Engineer: The target is a CRM domain-containing protein from Thermofilaceae: MRGGSRLRKLLRLPQGFITARTTSQTMSSSVFQRKDVPVVNVGKKGLDEGVIEEINNILESRGIVKVKLLKNFRETYGLSPEEVAVIISQRLGAEILGVRGFVIAFRKRRAA

The starting minibinder is: PEERVRRIRRLLRRFLREARELGGDAEPFVRLILEQAPVLSEEAVEELIEHYRRRIEARRRRREAAEGAAAQ

A model of the two together, with the target as the first chain:
């Protein structure tokens, strides 16, 4: 594995999701099934300031968000959801919870 | 500090040339990453480039295989 696996390390889900049935960590893999998690759609305008601000506002108010990459985004930019997850995580300081299909889940990073 | 962004621009410019040689169109990818360069670490950019390069290479191999089959 000569370099391609480094991006996978950056996208690795936080450990600890299995530790308790009632904590938000236990719900990380189930975040994609929850209907109460807000969803931000990303289209051909890409990761413009409006989309980034919307994602950030939801993270600040709710602590959690799903980002869905629409078909026109994927066709316009050719980015994978894993690549987009890294970009958004770096830009907002958000924790990546995971990727399912073309949906990425983020959590607000805790202050250290 | 701004030397990191300059190095990132150099990496992206080099990758754009490499992608063209592989028959891929990386201009939308490079443009989007370049817009994000001030907030991206150099390591993150290197990982993004490598991940994208592997996807282009896989597409090239599939294209070459299909052309070989059509020639038969």
């Amino acid at each position: 594995m000569r370099g391609g696996s480094r991006l996978r390390k950056l996208l690795r889900l936080p450990q600890g999701f299995i530790t308790a049935r009632t904590t938000s960590q236990t719900m990380s893999s189930s975040v994609f099934q929850r209907k109460d998690v807000p969803v931000v759609n990303v289209g051909k305008k890409g990761l413009d300031e409006g989309v980034i601000e919307e994602i950030n506002n939801i993270l600040e108010s709710r602590g959690i968000v799903k980002v869905k990459l629409l078909k026109n985004f994927r066709e316009t930019y050719g980015l994978s959801p894993e690549e987009v997850a890294v970009i958004i995580s770096q830009r907002l300081g958000a924790e990546i919870l995971g990727v399912r299909g073309f949906v990425i889940a983020f959590r607000k990073r805790r202050a250290a | 500090p701004e030397e990191r962004v300059r190095r990132i621009r150099r990496l992206l410019r080099r990758f754009l040339r490499e992608a063209r040689e592989l028959g891929g169109d990386a201009e939308p990818f490079v443009r989007l990453i370049l817009e994000q360069a001030p907030v991206l670490s150099e390591e993150a950019v290197e990982e993004l480039i490598e991940h994208y390069r592997r996807r282009i290479e896989a597409r090239r191999r599939r294209r070459e295989a299909a052309e070989g089959a059509a020639a038969q």

Analyst: All structures and outcomes here are computed from modelled interfaces, not measured.

Engineer: The first trial changes binder leucine 40 to tyrosine and alanine 44 to leucine. Both original residues rest against target Gln90. What happens?

Analyst: The modelled interface deteriorates sharply, with no reliable placement for the binder. Two larger side chains probably crowd Gln90, so the starting design remains the parent.

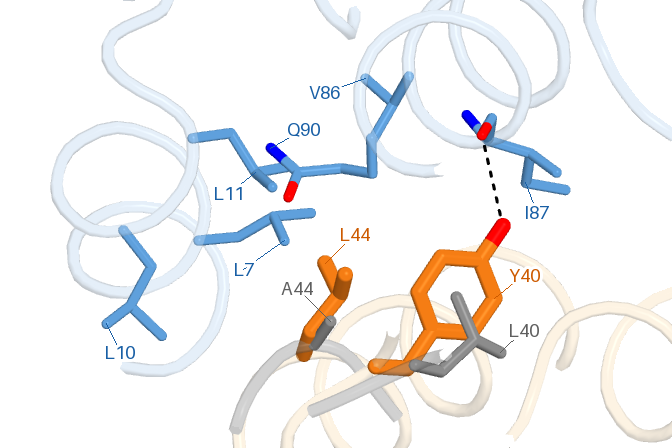
Binder leucine 40 to tyrosine and alanine 44 to leucine near target Val86, Ile87 and Gln90, with old side chains gray, new ones orange and target residues blue. The close-ups each come from a single predicted structure, whose polar contacts are dashed; the text goes by what most predictions agree on, which may be fewer bonds.

Engineer: What about isoleucine 33 to phenylalanine with tyrosine 52 to aspartate? Ile33 touches target Ile87, and Tyr52's backbone hydrogen-bonds to target Glu83.

Analyst: A large deterioration in the modelled interface rules the pair out. No convincing pose emerges. Aspartate may repel Glu83, or phenylalanine may be too bulky.

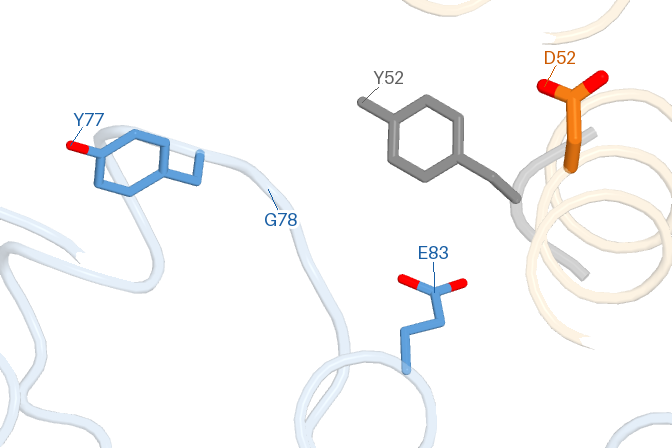
Tyrosine 52 to aspartate, overlaid on the parent's pose, near target Tyr77, Gly78 and Glu83.

Engineer: Take leucine 32 to methionine and glutamate 47 to alanine. Leu32 contacts target Tyr77 and Leu79. Glu47 contacts target Arg6, Leu7 and Leu10, hydrogen-bonding to Leu7's backbone.

Analyst: The modelled interface improves greatly, making this the parent. Met32 keeps both contacts and adds target Leu47, while Ala47 retains only Arg6 and Leu7. Flexible methionine may fill the hydrophobic patch better, and alanine may avoid burying a charge among leucines, but their contributions can't be separated.

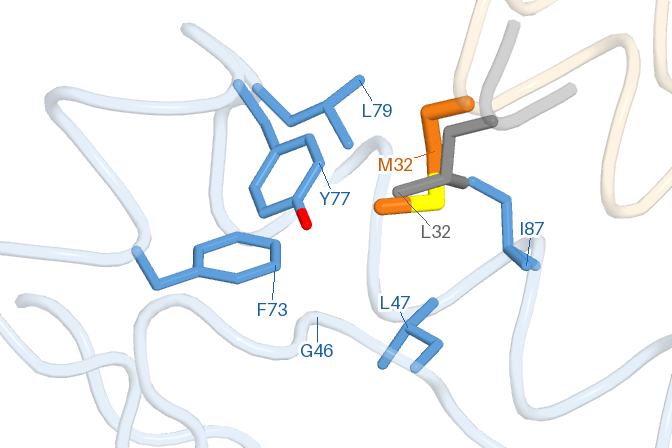
Leucine 32 to methionine among target Leu47, Phe73, Tyr77 and Leu79.

Engineer: Suppose we change methionine 32 to tyrosine, at that patch, and arginine 55 to tyrosine. Arg55 forms a salt bridge with target Glu83, hydrogen-bonds to Gly78's backbone and touches Ser80.

Analyst: The modelled interface deteriorates badly, so neither stays. The pose becomes uncertain, plausibly because tyrosine can't replace the salt bridge and fits the patch poorly.

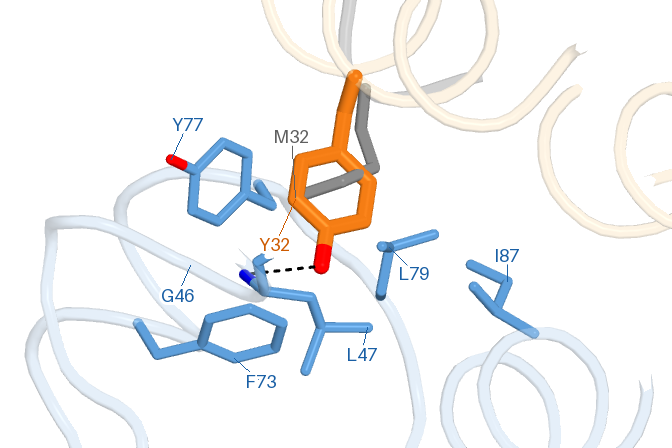
Methionine 32 to tyrosine near target Leu47, Phe73, Tyr77 and Leu79.

Engineer: And alanine 47 to serine with glutamate 50 to lysine? Ala47 sits against target Arg6 and Leu7, and Glu50 makes a salt bridge with Arg6.

Analyst: We keep the parent, as the modelled interface deteriorates steeply. The binder shifts, Ser47 touches target Leu10 instead, and Lys50 finds no stable partner. Lysine may be repelled by Arg6, and serine may suit the leucines less well.

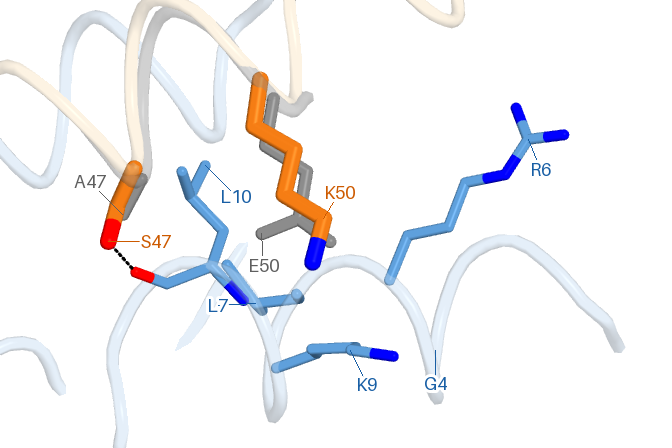
Alanine 47 to serine and glutamate 50 to lysine near target Arg6, Leu7 and Leu10.

Engineer: How about valine 39 to serine and alanine 71 to proline? Val39 leans on target Arg91, while Ala71, in the binder's tail, has no lasting target contact.

Analyst: The modelled interface improves, and both substitutions carry forward. Ser39 still touches Arg91 and Pro71 stays clear of the target, so the contacts don't explain the gain.

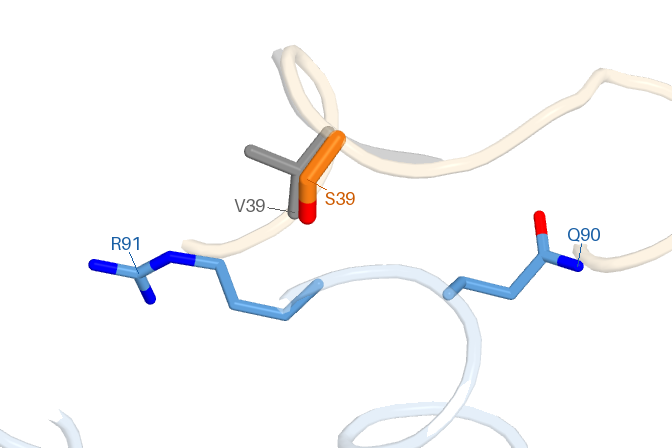
Valine 39 to serine beside target Gln90 and Arg91.

Engineer: Next come serine 39 to tyrosine, beside Arg91, and histidine 51 to leucine. His51 contacts target Leu7 and Glu83, hydrogen-bonding to the latter.

Analyst: Here the modelled interface deteriorates, and the parent stands. Tyr39 keeps Arg91, while Leu51 touches target Ile18, Glu82 and Glu83 without the hydrogen bond. The binder shifts, gaining some contacts but losing those of Pro28 with target Tyr77, Met32 with target Leu47, and Ile33 with target Ile87. Losing a polar anchor may contribute.

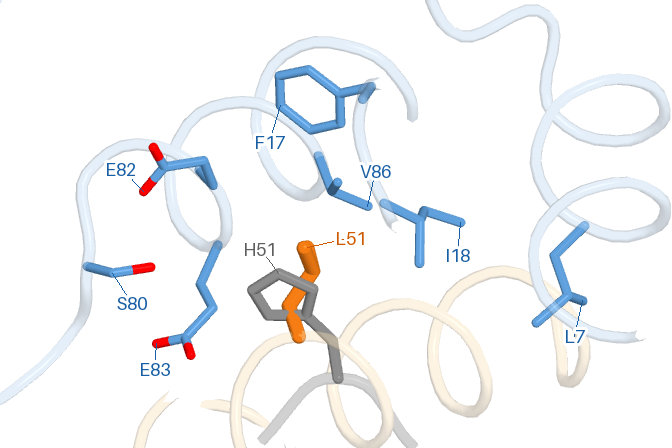
Histidine 51 to leucine near target Leu7, Ile18, Glu82 and Glu83.

Engineer: Consider glutamine 36 to leucine and serine 41 to glutamine. Gln36 touches target Ile87 and hydrogen-bonds to Arg91. Ser41 bonds to target Gln90 through both backbone and side chain.

Analyst: The modelled interface deteriorates heavily, and both are dropped. Leu36 touches target Leu47 instead, and Gln41 keeps only the backbone bond. Binder residues 44, 48 and 52 also lose contacts, suggesting that the missing hydrogen bonds help seat the binder.

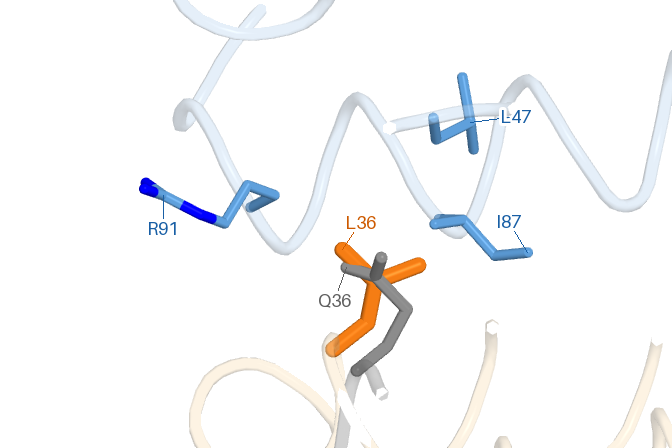
Glutamine 36 to leucine near target Leu47, Ile87 and Arg91.

Engineer: What follows from leucine 48 to phenylalanine with histidine 51 to glutamate? Leu48 nestles against target Leu7, Glu83, Val86 and Ile87, and His51 bonds to Glu83.

Analyst: The modelled interface is essentially unchanged, so the parent stays. Phe48 loses Leu7. Glu51 brings a like charge close to Glu83 but hydrogen-bonds to target Gly4's backbone, which perhaps compensates. Elsewhere, contacts are traded.

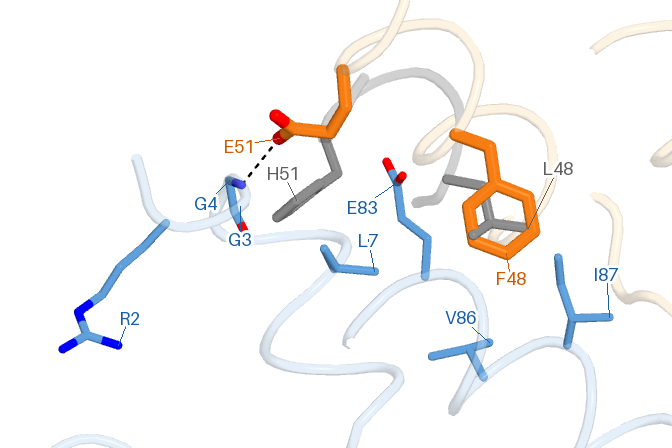
Leucine 48 to phenylalanine and histidine 51 to glutamate near target Gly4, Leu7, Glu83 and Val86.

Engineer: And leucine 48 to phenylalanine paired with glutamate 46 to leucine? Glu46 forms a salt bridge with target Arg6.

Analyst: Again the modelled interface holds level, and nothing is adopted. Leu46 makes no lasting contact, so that bridge looks dispensable. The same trades recur, implicating Phe48: binder residues 28, 32 and 40 gain target Thr76, Gly46 and Ile87 respectively, while 32, 33 and 44 lose Leu79, Ile87 and Gln90.

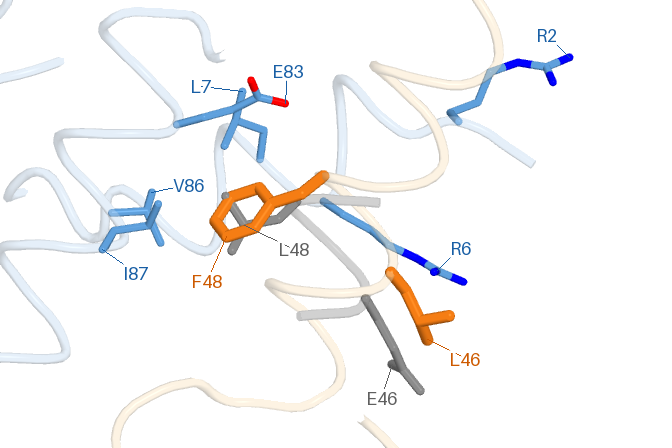
Leucine 48 to phenylalanine and glutamate 46 to leucine near target Arg6, Leu7, Val86 and Ile87.

Engineer: Now methionine 32 to phenylalanine and alanine 47 to glutamate. Met32 touches target Leu47, Tyr77 and Leu79, and Ala47 touches target Arg6 and Leu7.

Analyst: The modelled interface deteriorates, leaving the parent in place. Phe32 adds target Phe73 and Ile87, but binder Glu47 and Leu48 both lose target Leu7, with Glu47 reaching Leu10 instead. Glutamate may disturb packing there, or the rigid ring may fit poorly despite its extra contacts.

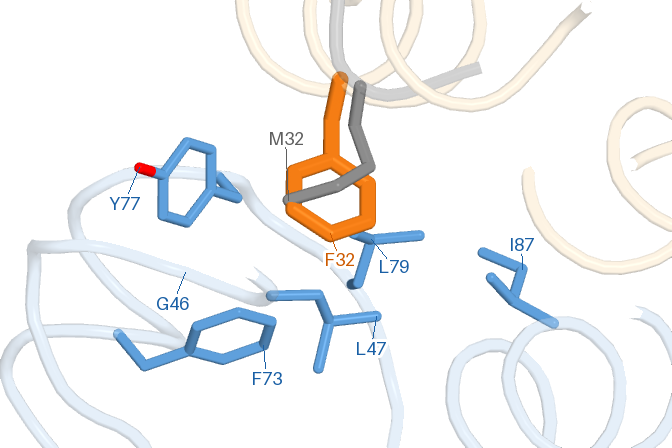
Methionine 32 to phenylalanine among target Leu47, Phe73, Tyr77, Leu79 and Ile87.

Engineer: What about phenylalanine 29 to glutamate with glutamate 46 to glutamine? Phe29 lies against target Leu79, and Glu46 pairs with Arg6.

Analyst: The modelled interface deteriorates severely, and both are discarded. No dependable pose remains. Since position 46 tolerates leucine, the likelier cause is a charge against hydrophobic Leu79.

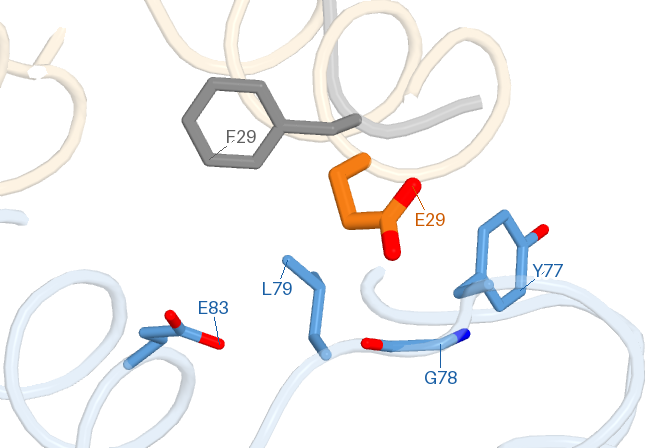
Phenylalanine 29 to glutamate near target Tyr77, Leu79 and Glu83.

Engineer: Take proline 28 to glycine and tyrosine 52 to histidine. Pro28 touches target Tyr77, while Tyr52 rests on target Glu83 and bonds to it through its own backbone.

Analyst: This pair improves the modelled interface and becomes the parent. His52 adds a side-chain hydrogen bond to Glu83. Gly28 only grazes target Thr76 and Tyr77, but binder Phe29 gains a backbone-to-backbone hydrogen bond with Tyr77, perhaps because glycine allows a closer approach. Either bond could explain the gain.

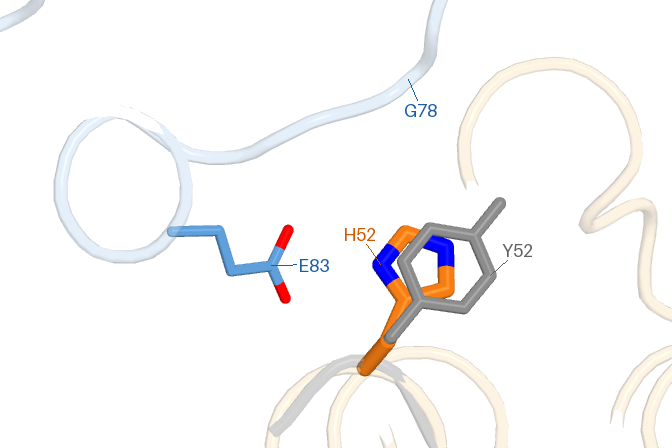
Tyrosine 52 to histidine beside target Gly78 and Glu83.

Engineer: Then glycine 28 to leucine and histidine 51 to phenylalanine? Gly28 skims Thr76 and Tyr77, and His51 still touches Leu7 and bonds to Glu83.

Analyst: The modelled interface deteriorates markedly, so the parent is retained. Leu28 contacts Tyr77, but Phe29's backbone bond disappears. Phe51 touches target Glu82 and Glu83 without hydrogen bonding, while binder Ser41 loses a bond to Gln90 and Leu48 loses Leu7. Both bulk at 28 and lost polarity at 51 could matter.

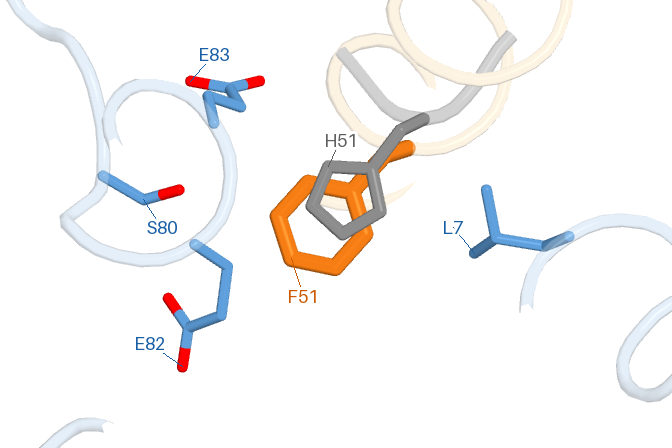
Histidine 51 to phenylalanine near target Leu7, Glu82 and Glu83.

Engineer: How do phenylalanine 29 to arginine and glutamate 50 to tryptophan fare? Phe29 engages target Tyr77 and Leu79, while Glu50 now just brushes target Gly4 and Arg6.

Analyst: They are set aside after a large deterioration in the modelled interface. The binder has no trustworthy pose. Leu79 probably disfavors either charge, though tryptophan's bulk may contribute.

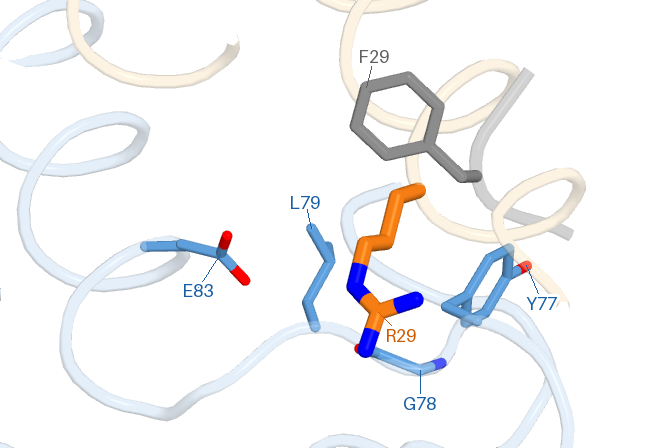
Phenylalanine 29 to arginine near target Tyr77, Leu79 and Glu83.

Engineer: And proline 1 to serine with glutamate 50 to alanine? Pro1 has no regular target contact, and Glu50 has only those faint ones.

Analyst: The modelled interface stays about the same, as does the parent. Ser1 remains uninvolved and Ala50 touches target Gly3, suggesting neither original side chain contributes much here.

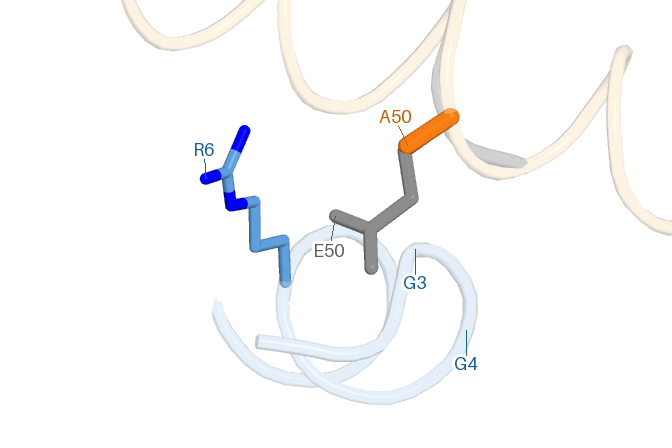
Glutamate 50 to alanine near target Gly3, Gly4 and Arg6.

Engineer: Which design is best overall?

Analyst: The one carrying Gly28, Met32, Ser39, Ala47, His52 and Pro71. Its modelled interface is confidently placed and greatly improved over the start: PEERVRRIRRLLRRFLREARELGGDAEGFVRMILEQAPSLSEEAVEALIEHHRRRIEARRRRREAAEGAAPQ

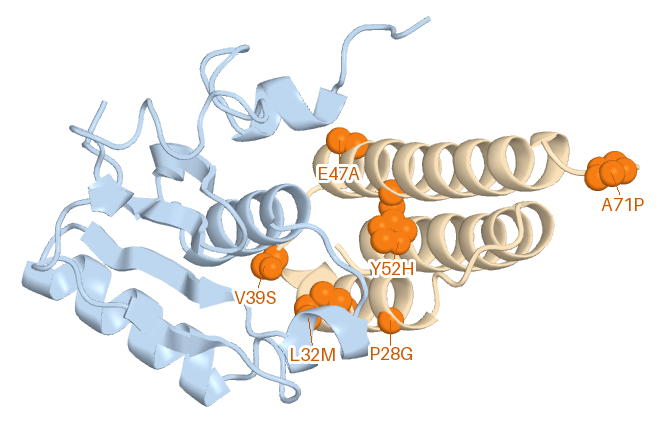
The final complex, with the target pale blue, the binder pale orange and side chains that differ from the start as orange spheres.

Engineer: What does this target want from a binder?

Analyst: The predictions favor hydrophobic packing framed by polar anchors, though paired substitutions leave individual credit uncertain. Binder Phe29 and flexible Met32 cover the target patch of Leu47, Phe73, Tyr77 and Leu79. Binder Ile33 meets target Ile87, and Leu48 spans target Leu7, Val86 and Ile87.

Target Glu83 appears to want hydrogen-bond donors and positive charge, supplied by binder His51, His52 and Arg55. Binder Gln36 and Ser41 provide polar partners for target Arg91 and Gln90. Small residues are favored at binder positions 28, 39, 44 and 47.

The predictions argue against charge at binder position 29, aromatic rings at 32, extra bulk at 40 and 44, hydrophobic replacements at 51, aspartate at 52, and lysine or tryptophan at 50.